Scientist: The target is the TrpR-like protein YerC/YecD from Bacillota, possibly a single domain of it: MDMLHTETVDKLFRAILSLKTIDECYALFIDLCTVNEIIEMAQRFDAADRLNRGENYAYITEKTGMSTATIARVRKCLLYGEGGYRLALSRISSDSEQNNDQKTSTESVNIDDKDKNAQQ

The starting binder is a nanobody: QLQLVESGGGLVQAGGSLRLSCTASGSTRSMGWFRQGPGKEREFVAVIYVLTDFPYYVDSVKGRFTISRDNAKNTLYLQMNSLKSEDTAVYYCAAASRDDYEEPYWGKGTRVTVSS

The two are predicted to dock like this:
């Protein structure tokens, strides 16, 4: 617990919050991470998006090449985590549609119906 | 060790309402409701994330169910309106503990029966 809520980690998050453009995100994350780390993070976020829309594991694996273990870990975060995936997905969906009215239909969830074996 | 105690289940006519409660013995990161109908697997119903107070629902209950939390009482609520026979299930409270990142903790469940 304490090793995450530190001034050093808070400072990093403040820097991330200051970014204004996709180009600025590329600049910081390429300096901070390896290329493979960025790709893996993007894959996990894509899995969260697909799970949130109700795609099953087999389909996600076929489309992305992601292991079922990785997909299961992402699903665990969607169901029991901090809500960061759902929050981020809701916000970029509203920006993409240029409509910030409400988060009604973008949170449709068939995840549980298709992921029942992931937690066993 | 986090303990969860549910209450508020019962028998109700279709179209009626019930309010479920779940009290947690300690700090949580998220709290939610799952349900298990006759002959079915346990399914997600709704969750609320404590940090952001952000609720999220399965599509089949949107507009009918409202999840909320009283932080001072460490109590989760599920207001269920316009109940249908397919809502008949044992409803389980689940919570992610703030003190560890292990699997969620579960309550023992409370039974909701919706008669037509």
């Amino acid at each position: 617990m304490d090793m995450l809520h530190t001034e050093t980690v808070d400072k990093l998050f403040r820097a991330i919050l200051s970014l204004k453009t996709i180009d600025e995100c590329y600049a910081l994350f390429i300096d901070l991470c390896t290329v493979n780390e960025i790709i893996e993070m993007a894959q996990r976020f894509d899995a969260a998006d697909r799970l949130n829309r109700g795609e099953n594991y087999a389909y996600i694996t076929e489309k992305t090449g992601m292991s079922t273990a990785t997909i299961a870990r992402v699903r665990k975060c969607l169901l029991y985590g901090e809500g960061g995936y759902r929050l981020a997905l809701s916000r970029i969906s509203s920006d993409s549609e240029q409509n910030n009215d409400q988060k009604t239909s973008t949170e449709s969830v068939n995840i549980d119906d298709k992921d029942k074996n992931a937690q066993q | 060790q986090l303990q969860l105690v549910e209450s508020g289940g019962g028998l109700v006519q279709a179209g009626g309402s019930l309010r479920l409660s779940c009290t947690a013995s300690g700090s949580t990161r998220s709290m939610g409701w799952f349900r298990q109908g006759p002959g079915k697997e346990r399914e997600f119903v709704a969750v609320i994330y404590v940090l952001t107070d952000f609720p999220y629902y399965v599509d089949s209950v949107k507009g009918r169910f409202t999840i909320s939390r009283d932080n001072a009482k460490n109590t989760l609520y599920l207001q269920m309106n316009s109940l249908k026979s397919e809502d008949t299930a044992v409803y389980y409270c689940a919570a992610a503990s703030r003190d560890d990142y292990e699997e969620p903790y579960w309550g023992k469940g409370t039974r909701v029966t919706v008669s037509s």

Where is the site?

Colleague: It spans the target's helical residues Lys76 to Tyr80, the loop from Gly81 to Gly83, and the helix bearing Arg86, Leu87 and Ser90. Numbering is sequential along each chain, with no antibody scheme. Every structure and binding effect we discuss is computed, not measured.

Scientist: Does p.Phe54Tyr in the binder strengthen its hold on the target?

Colleague: No, predicted binding stays roughly where it was. Tyrosine adds a hydroxyl to the ring, but neither design settles into a reliable pose, so I can't assign it a partner. The starting design stays.

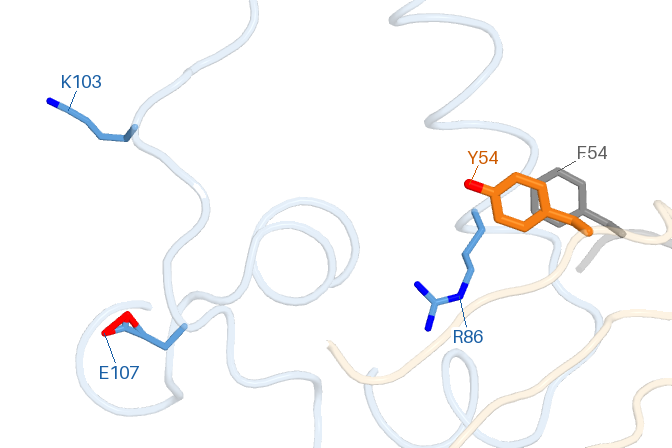
The binder's p.Phe54Tyr near target Arg86, Lys103 and Glu107, with the old side chain gray, the new one orange and target residues blue. Only one of the repeated predictions is pictured each time, with dashes for its possible hydrogen bonds; the text follows the consensus of the predictions, so the two can differ.

Scientist: How does a mutant with p.Ser30Val and p.Glu103Gln compare with the start?

Colleague: It matches it closely in predicted affinity, and neither mutation is kept. A hydroxyl and a negative charge are gone, but the binder's placement remains uncertain.

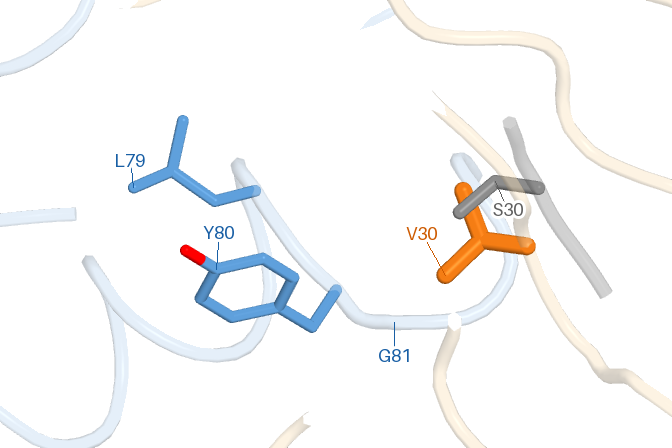
The p.Ser30Val mutation with target Leu79, Tyr80 and Gly81.

Scientist: Describe the change in predicted affinity from p.Tyr56Lys.

Colleague: It falls, so Tyr56 stays. An aromatic ring gives way to a flexible, positive side chain. The ring may be useful, though there is no trustworthy pose to show how.

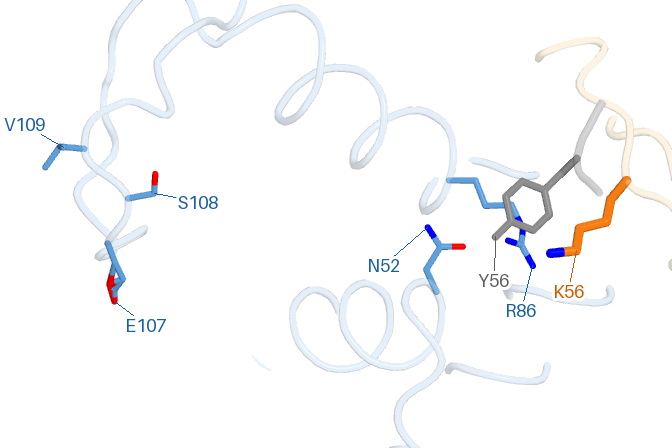
The p.Tyr56Lys mutation with target Asn52, Arg86 and Glu107 to Val109.

Scientist: Would p.Tyr49Leu likely compromise the hold?

Colleague: Yes, the modelled hold weakens, and Tyr49 is retained. Leucine is hydrophobic but lacks tyrosine's flat ring and hydroxyl. With both poses unsettled, I can't say which loss matters.

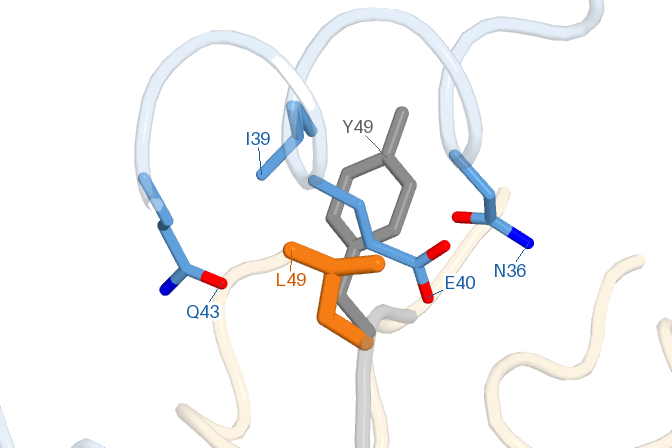
The p.Tyr49Leu mutation with target Asn36, Ile39, Glu40 and Gln43, the old binder overlaid on the new pose.

Scientist: Would p.Arg29Ile count as affinity-maturing?

Colleague: Yes, it is predicted to mature affinity, and this becomes the best design so far. A credible pose now appears, with the binder's Ile29 against target Gly81 and Glu82. Glycine leaves the loop's backbone exposed, and a compact hydrophobic side chain may sit there more easily than a long, mobile arginine.

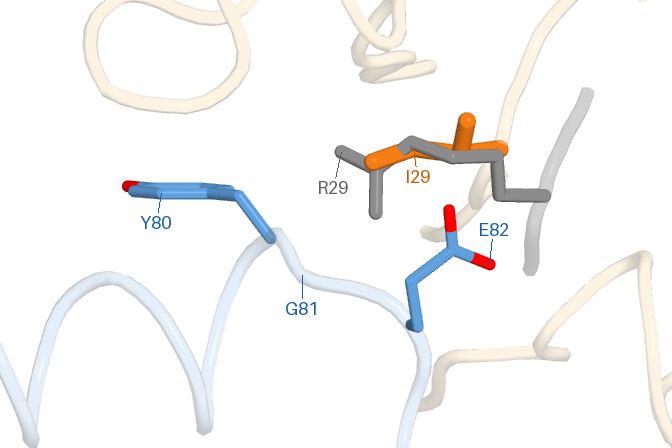
The p.Arg29Ile mutation with target Tyr80, Gly81 and Glu82.

Scientist: Does adding p.Tyr49Glu and p.Pro104Trp strengthen binding?

Colleague: No, predicted binding gets far weaker, and both are dropped. Beforehand, the binder's Tyr49 hydrogen-bonds to the target's Leu78 backbone and to Arg86 while lying along Gly81 to Gly83, and its Pro104 rests on target Tyr80. Afterward, no dependable pose remains. Glutamate would put a negative charge near target Glu82, and tryptophan may be too bulky, but their effects can't be separated.

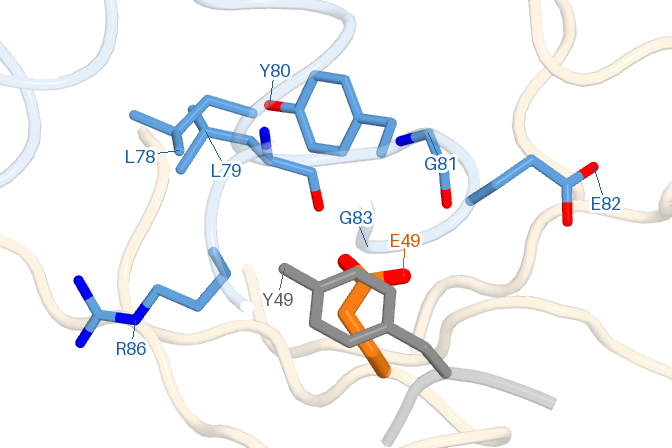
The p.Tyr49Glu mutation with target Leu78 to Gly83 and Arg86.

Scientist: How does the p.Thr52Ile mutant compare with the best design so far?

Colleague: It outperforms it in predicted affinity, so Ile52 joins Ile29. The binder's Thr52 only grazes target Leu87, whereas isoleucine nestles against Gly83 and Leu87 in a shifted pose. A larger, nonpolar branched side chain probably suits that leucine better.

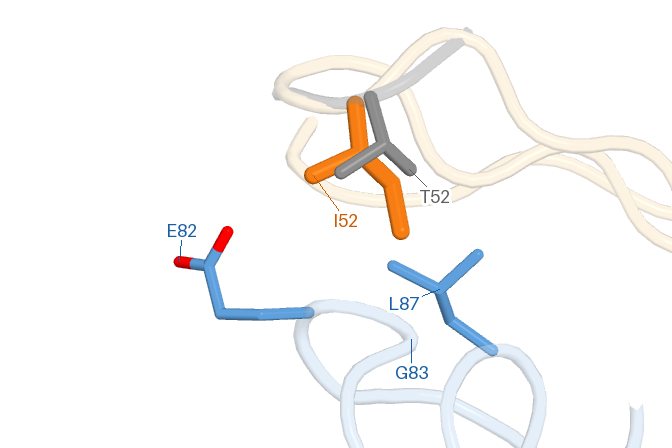
The p.Thr52Ile mutation with target Glu82, Gly83 and Leu87.

Scientist: What happens to predicted affinity with p.Ser30Thr and p.Glu102Arg?

Colleague: It falls, and neither is kept. The binder's Ser30 lies against target Tyr80 and hydrogen-bonds to its backbone. Threonine does the same and adds a bond to the Gly81 backbone. Arg102 keeps the glutamate's contact with target Lys76 and reaches Cys77, while binder Glu103 gains a salt bridge to Lys76. These apparent gains don't explain the decline.

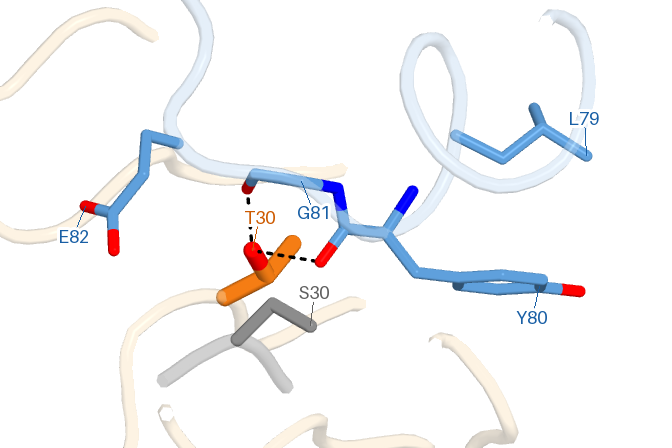
The p.Ser30Thr mutation with target Leu79 to Glu82.

Scientist: Would p.Val47Tyr with p.Tyr101Val compromise the hold?

Colleague: Yes, the hold is expected to loosen, so both are set aside. Binder position 47 goes from brushing target Leu79 to resting on Tyr80. Position 101 trades faint contacts with target Cys77, Tyr80 and Gly81 for firmer contact with Gly81. The binder moves, its Tyr49 bonding to the target's Leu79 backbone and its Phe54 meeting Ser90. Nothing there clearly accounts for the loss.

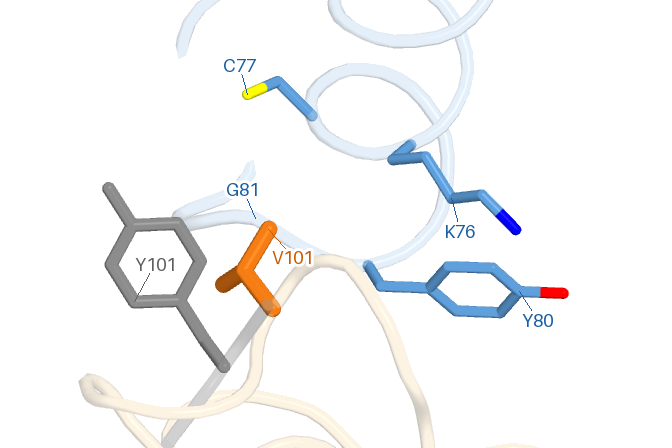
The p.Tyr101Val mutation with target Lys76, Cys77, Tyr80 and Gly81.

Scientist: Is p.Glu102Gln an affinity-maturing change?

Colleague: No, computed affinity stays about flat, and Glu102 remains. The glutamate leans on target Lys76, while the neutral glutamine hardly reaches it as the pose shifts. That suggests neither the contact nor the charge is essential here.

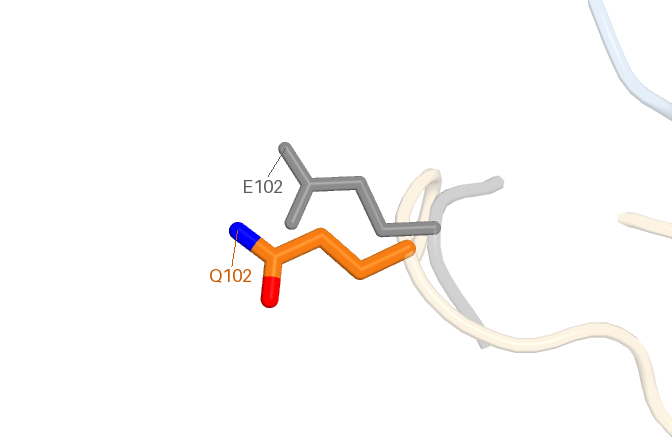
The p.Glu102Gln mutation, the old binder overlaid on the new pose, with no target residue near enough to draw.

Scientist: Does p.Leu51Arg strengthen the binder's grip?

Colleague: Yes, it strengthens predicted binding and is carried forward. The binder's Leu51 scarcely meets target Glu82, but arginine forms a salt bridge with it, and the pose adjusts. A long, positive side chain is plausibly a better partner for this acidic loop residue than a hydrocarbon.

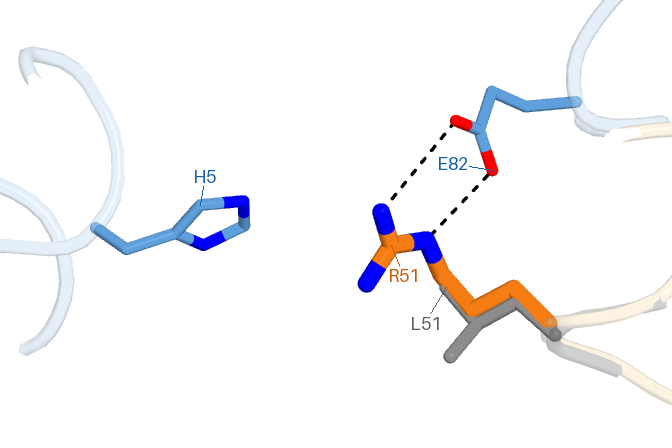
The p.Leu51Arg mutation with target His5 and Glu82, the old binder overlaid on the new pose.

Scientist: How does a mutant with p.Ser30Arg and p.Pro55Glu measure up against that design?

Colleague: It falls short in predicted affinity and is dropped. Binder Arg30 keeps serine's bond to the target's Tyr80 backbone, adds one to Gly81 and forms a salt bridge with Glu82, but no longer packs against Tyr80. In the shifted pose, binder Glu102 pairs with target Lys76, while Ile29 leaves the target loop and Tyr49 loses its bond to Leu78. Position 55 has no consistent target contact either way. The displaced contacts may outweigh the new ones, though losing the proline could also matter.

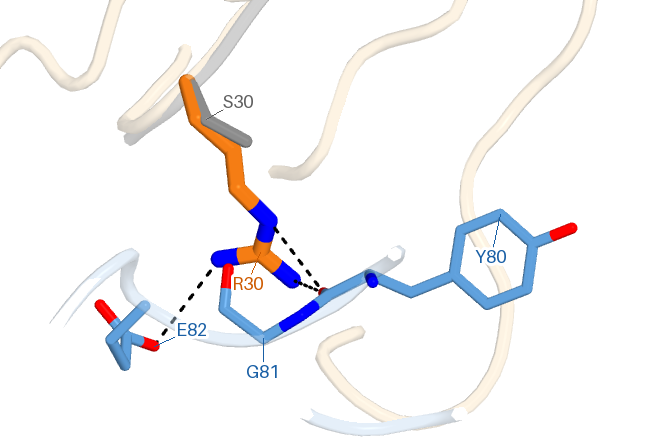
The p.Ser30Arg mutation with target Tyr80, Gly81 and Glu82, the old binder overlaid on the new pose.

Scientist: Describe the effect of p.Ile29Arg together with p.Pro104Gly.

Colleague: Predicted affinity falls, so neither stays. Binder Arg29 still lies along target Gly81 and Glu82, adding a salt bridge to Glu82 and a bond to the Tyr80 backbone, and binder Glu102 pairs with Lys76. But Gly104 only skims target Tyr80, where proline sat, and the binder's Ser30 and Phe34 lose that tyrosine as the pose moves. Salt bridges seem a poor exchange for enclosing Tyr80, though either mutation could be responsible.

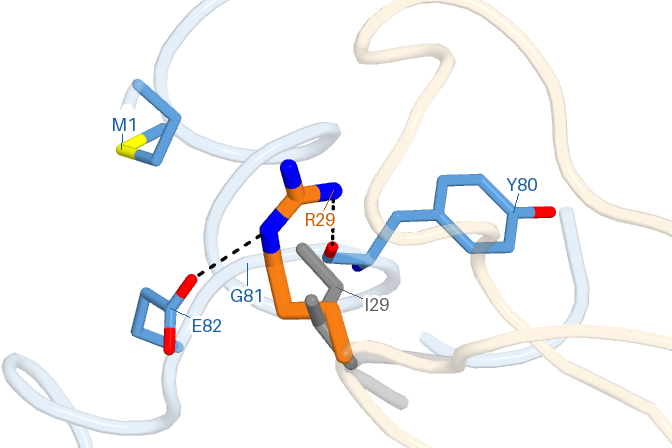
The p.Ile29Arg mutation with target Met1, Tyr80, Gly81 and Glu82.

Scientist: Would p.Pro104Asn alone compromise the hold?

Colleague: Yes, the predicted hold is far weaker, and Pro104 stays. Asparagine still contacts target Tyr80, and binder Arg98 gains a salt bridge to Glu82 in an altered pose, so contacts alone don't explain it. Proline restricts the backbone and offers a nonpolar ring to an aromatic neighbour, which may be what asparagine can't replace.

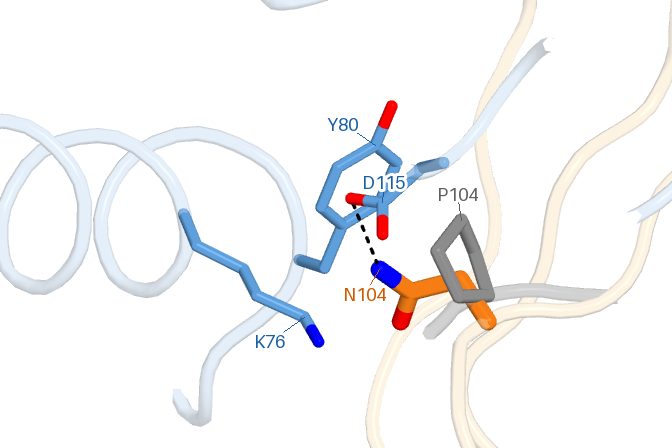
The p.Pro104Asn mutation with target Lys76, Tyr80 and Asp115, the old binder overlaid on the new pose.

Scientist: Would p.Phe54Tyr with p.Ala96Gly mature affinity?

Colleague: Yes, computed affinity improves, and both are kept. Binder Tyr54 preserves phenylalanine's packing against target Arg86 and Leu87 and adds a hydrogen bond to Ser90. Gly96 gives up most of alanine's contact with target Tyr80. The new bond is a tempting explanation, but p.Phe54Tyr alone makes little difference in the starting design, and neither mutation is isolated in this background.

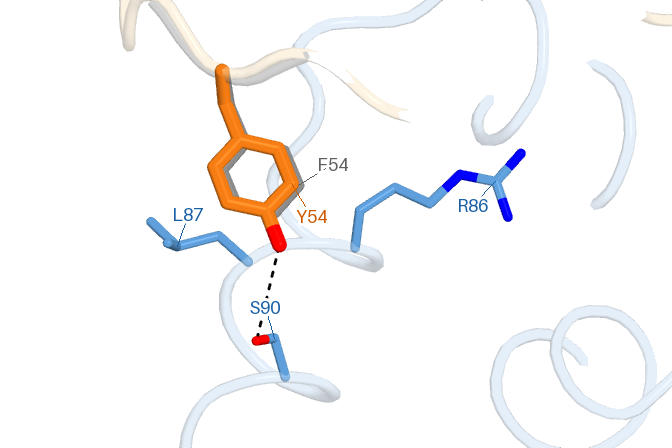
The p.Phe54Tyr mutation with target Arg86, Leu87 and Ser90, the old binder overlaid on the new pose.

Scientist: Do p.Ser30Asn and p.Pro104Leu strengthen binding?

Colleague: No, modelled binding gets much weaker, and both are discarded. Binder Asn30 bonds to the backbone of target Tyr80 and Gly81 but loses serine's packing against Tyr80, which Leu104 still touches. Binder Tyr49 gains a bond to the target's Leu79 backbone, yet the binder's Ile29, Phe44 and Tyr54 lose their links to Gly81, Leu79 and Ser90, respectively. This fits a need for proline at 104, although Asn30 may contribute.

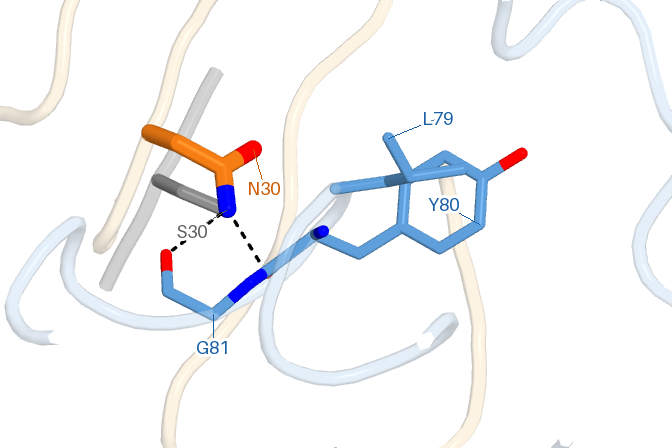
The p.Ser30Asn mutation with target Leu79, Tyr80 and Gly81.

Scientist: Which design is best overall?

Colleague: The one carrying p.Arg29Ile, p.Leu51Arg, p.Thr52Ile, p.Phe54Tyr and p.Ala96Gly. It is predicted to bind far better than the start, with moderate confidence in its interface. Its sequence is: QLQLVESGGGLVQAGGSLRLSCTASGSTISMGWFRQGPGKEREFVAVIYVRIDYPYYVDSVKGRFTISRDNAKNTLYLQMNSLKSEDTAVYYCAAGSRDDYEEPYWGKGTRVTVSS

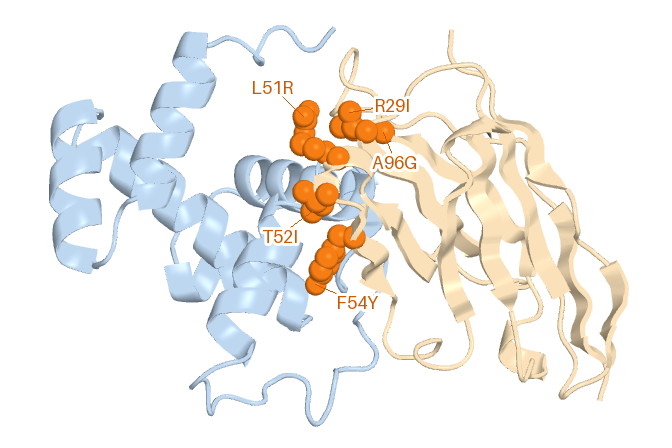
The whole final complex, with the target pale blue, the binder pale orange and side chains that differ from the start as orange spheres.

Scientist: What does this target want from a binder?

Colleague: The predictions favor surrounding target Leu79 and Tyr80 with the binder's aromatic Phe34 and Phe44, rigid Pro104 and small, hydrogen-bonding Ser30. Along the target's Gly81 to Gly83 loop, they favor hydrophobic Ile29 and a tyrosine at 49 that also bonds to Leu78 and Arg86. Positive charge suits binder position 51, where arginine pairs with target Glu82 and hydrogen-bonds to His5.

Against the target's Arg86 to Ser90 helix, they favor nonpolar Ile52 and tyrosines at 54 and 56, which hydrogen-bond to target Ser90 and Asn52, respectively. Binder Glu102 pairs with target Arg73 in the final model, though glutamine does about as well in an earlier design.

In the binder, the predictions argue against replacing Pro104, removing the rings at 49 or 56, or putting arginine at 29. Larger residues at 30 bring no benefit, although they appear only alongside other mutations. Extra salt bridges and hydrogen bonds are not favored when the packing around target Tyr80 and its neighbouring loop is lost in exchange.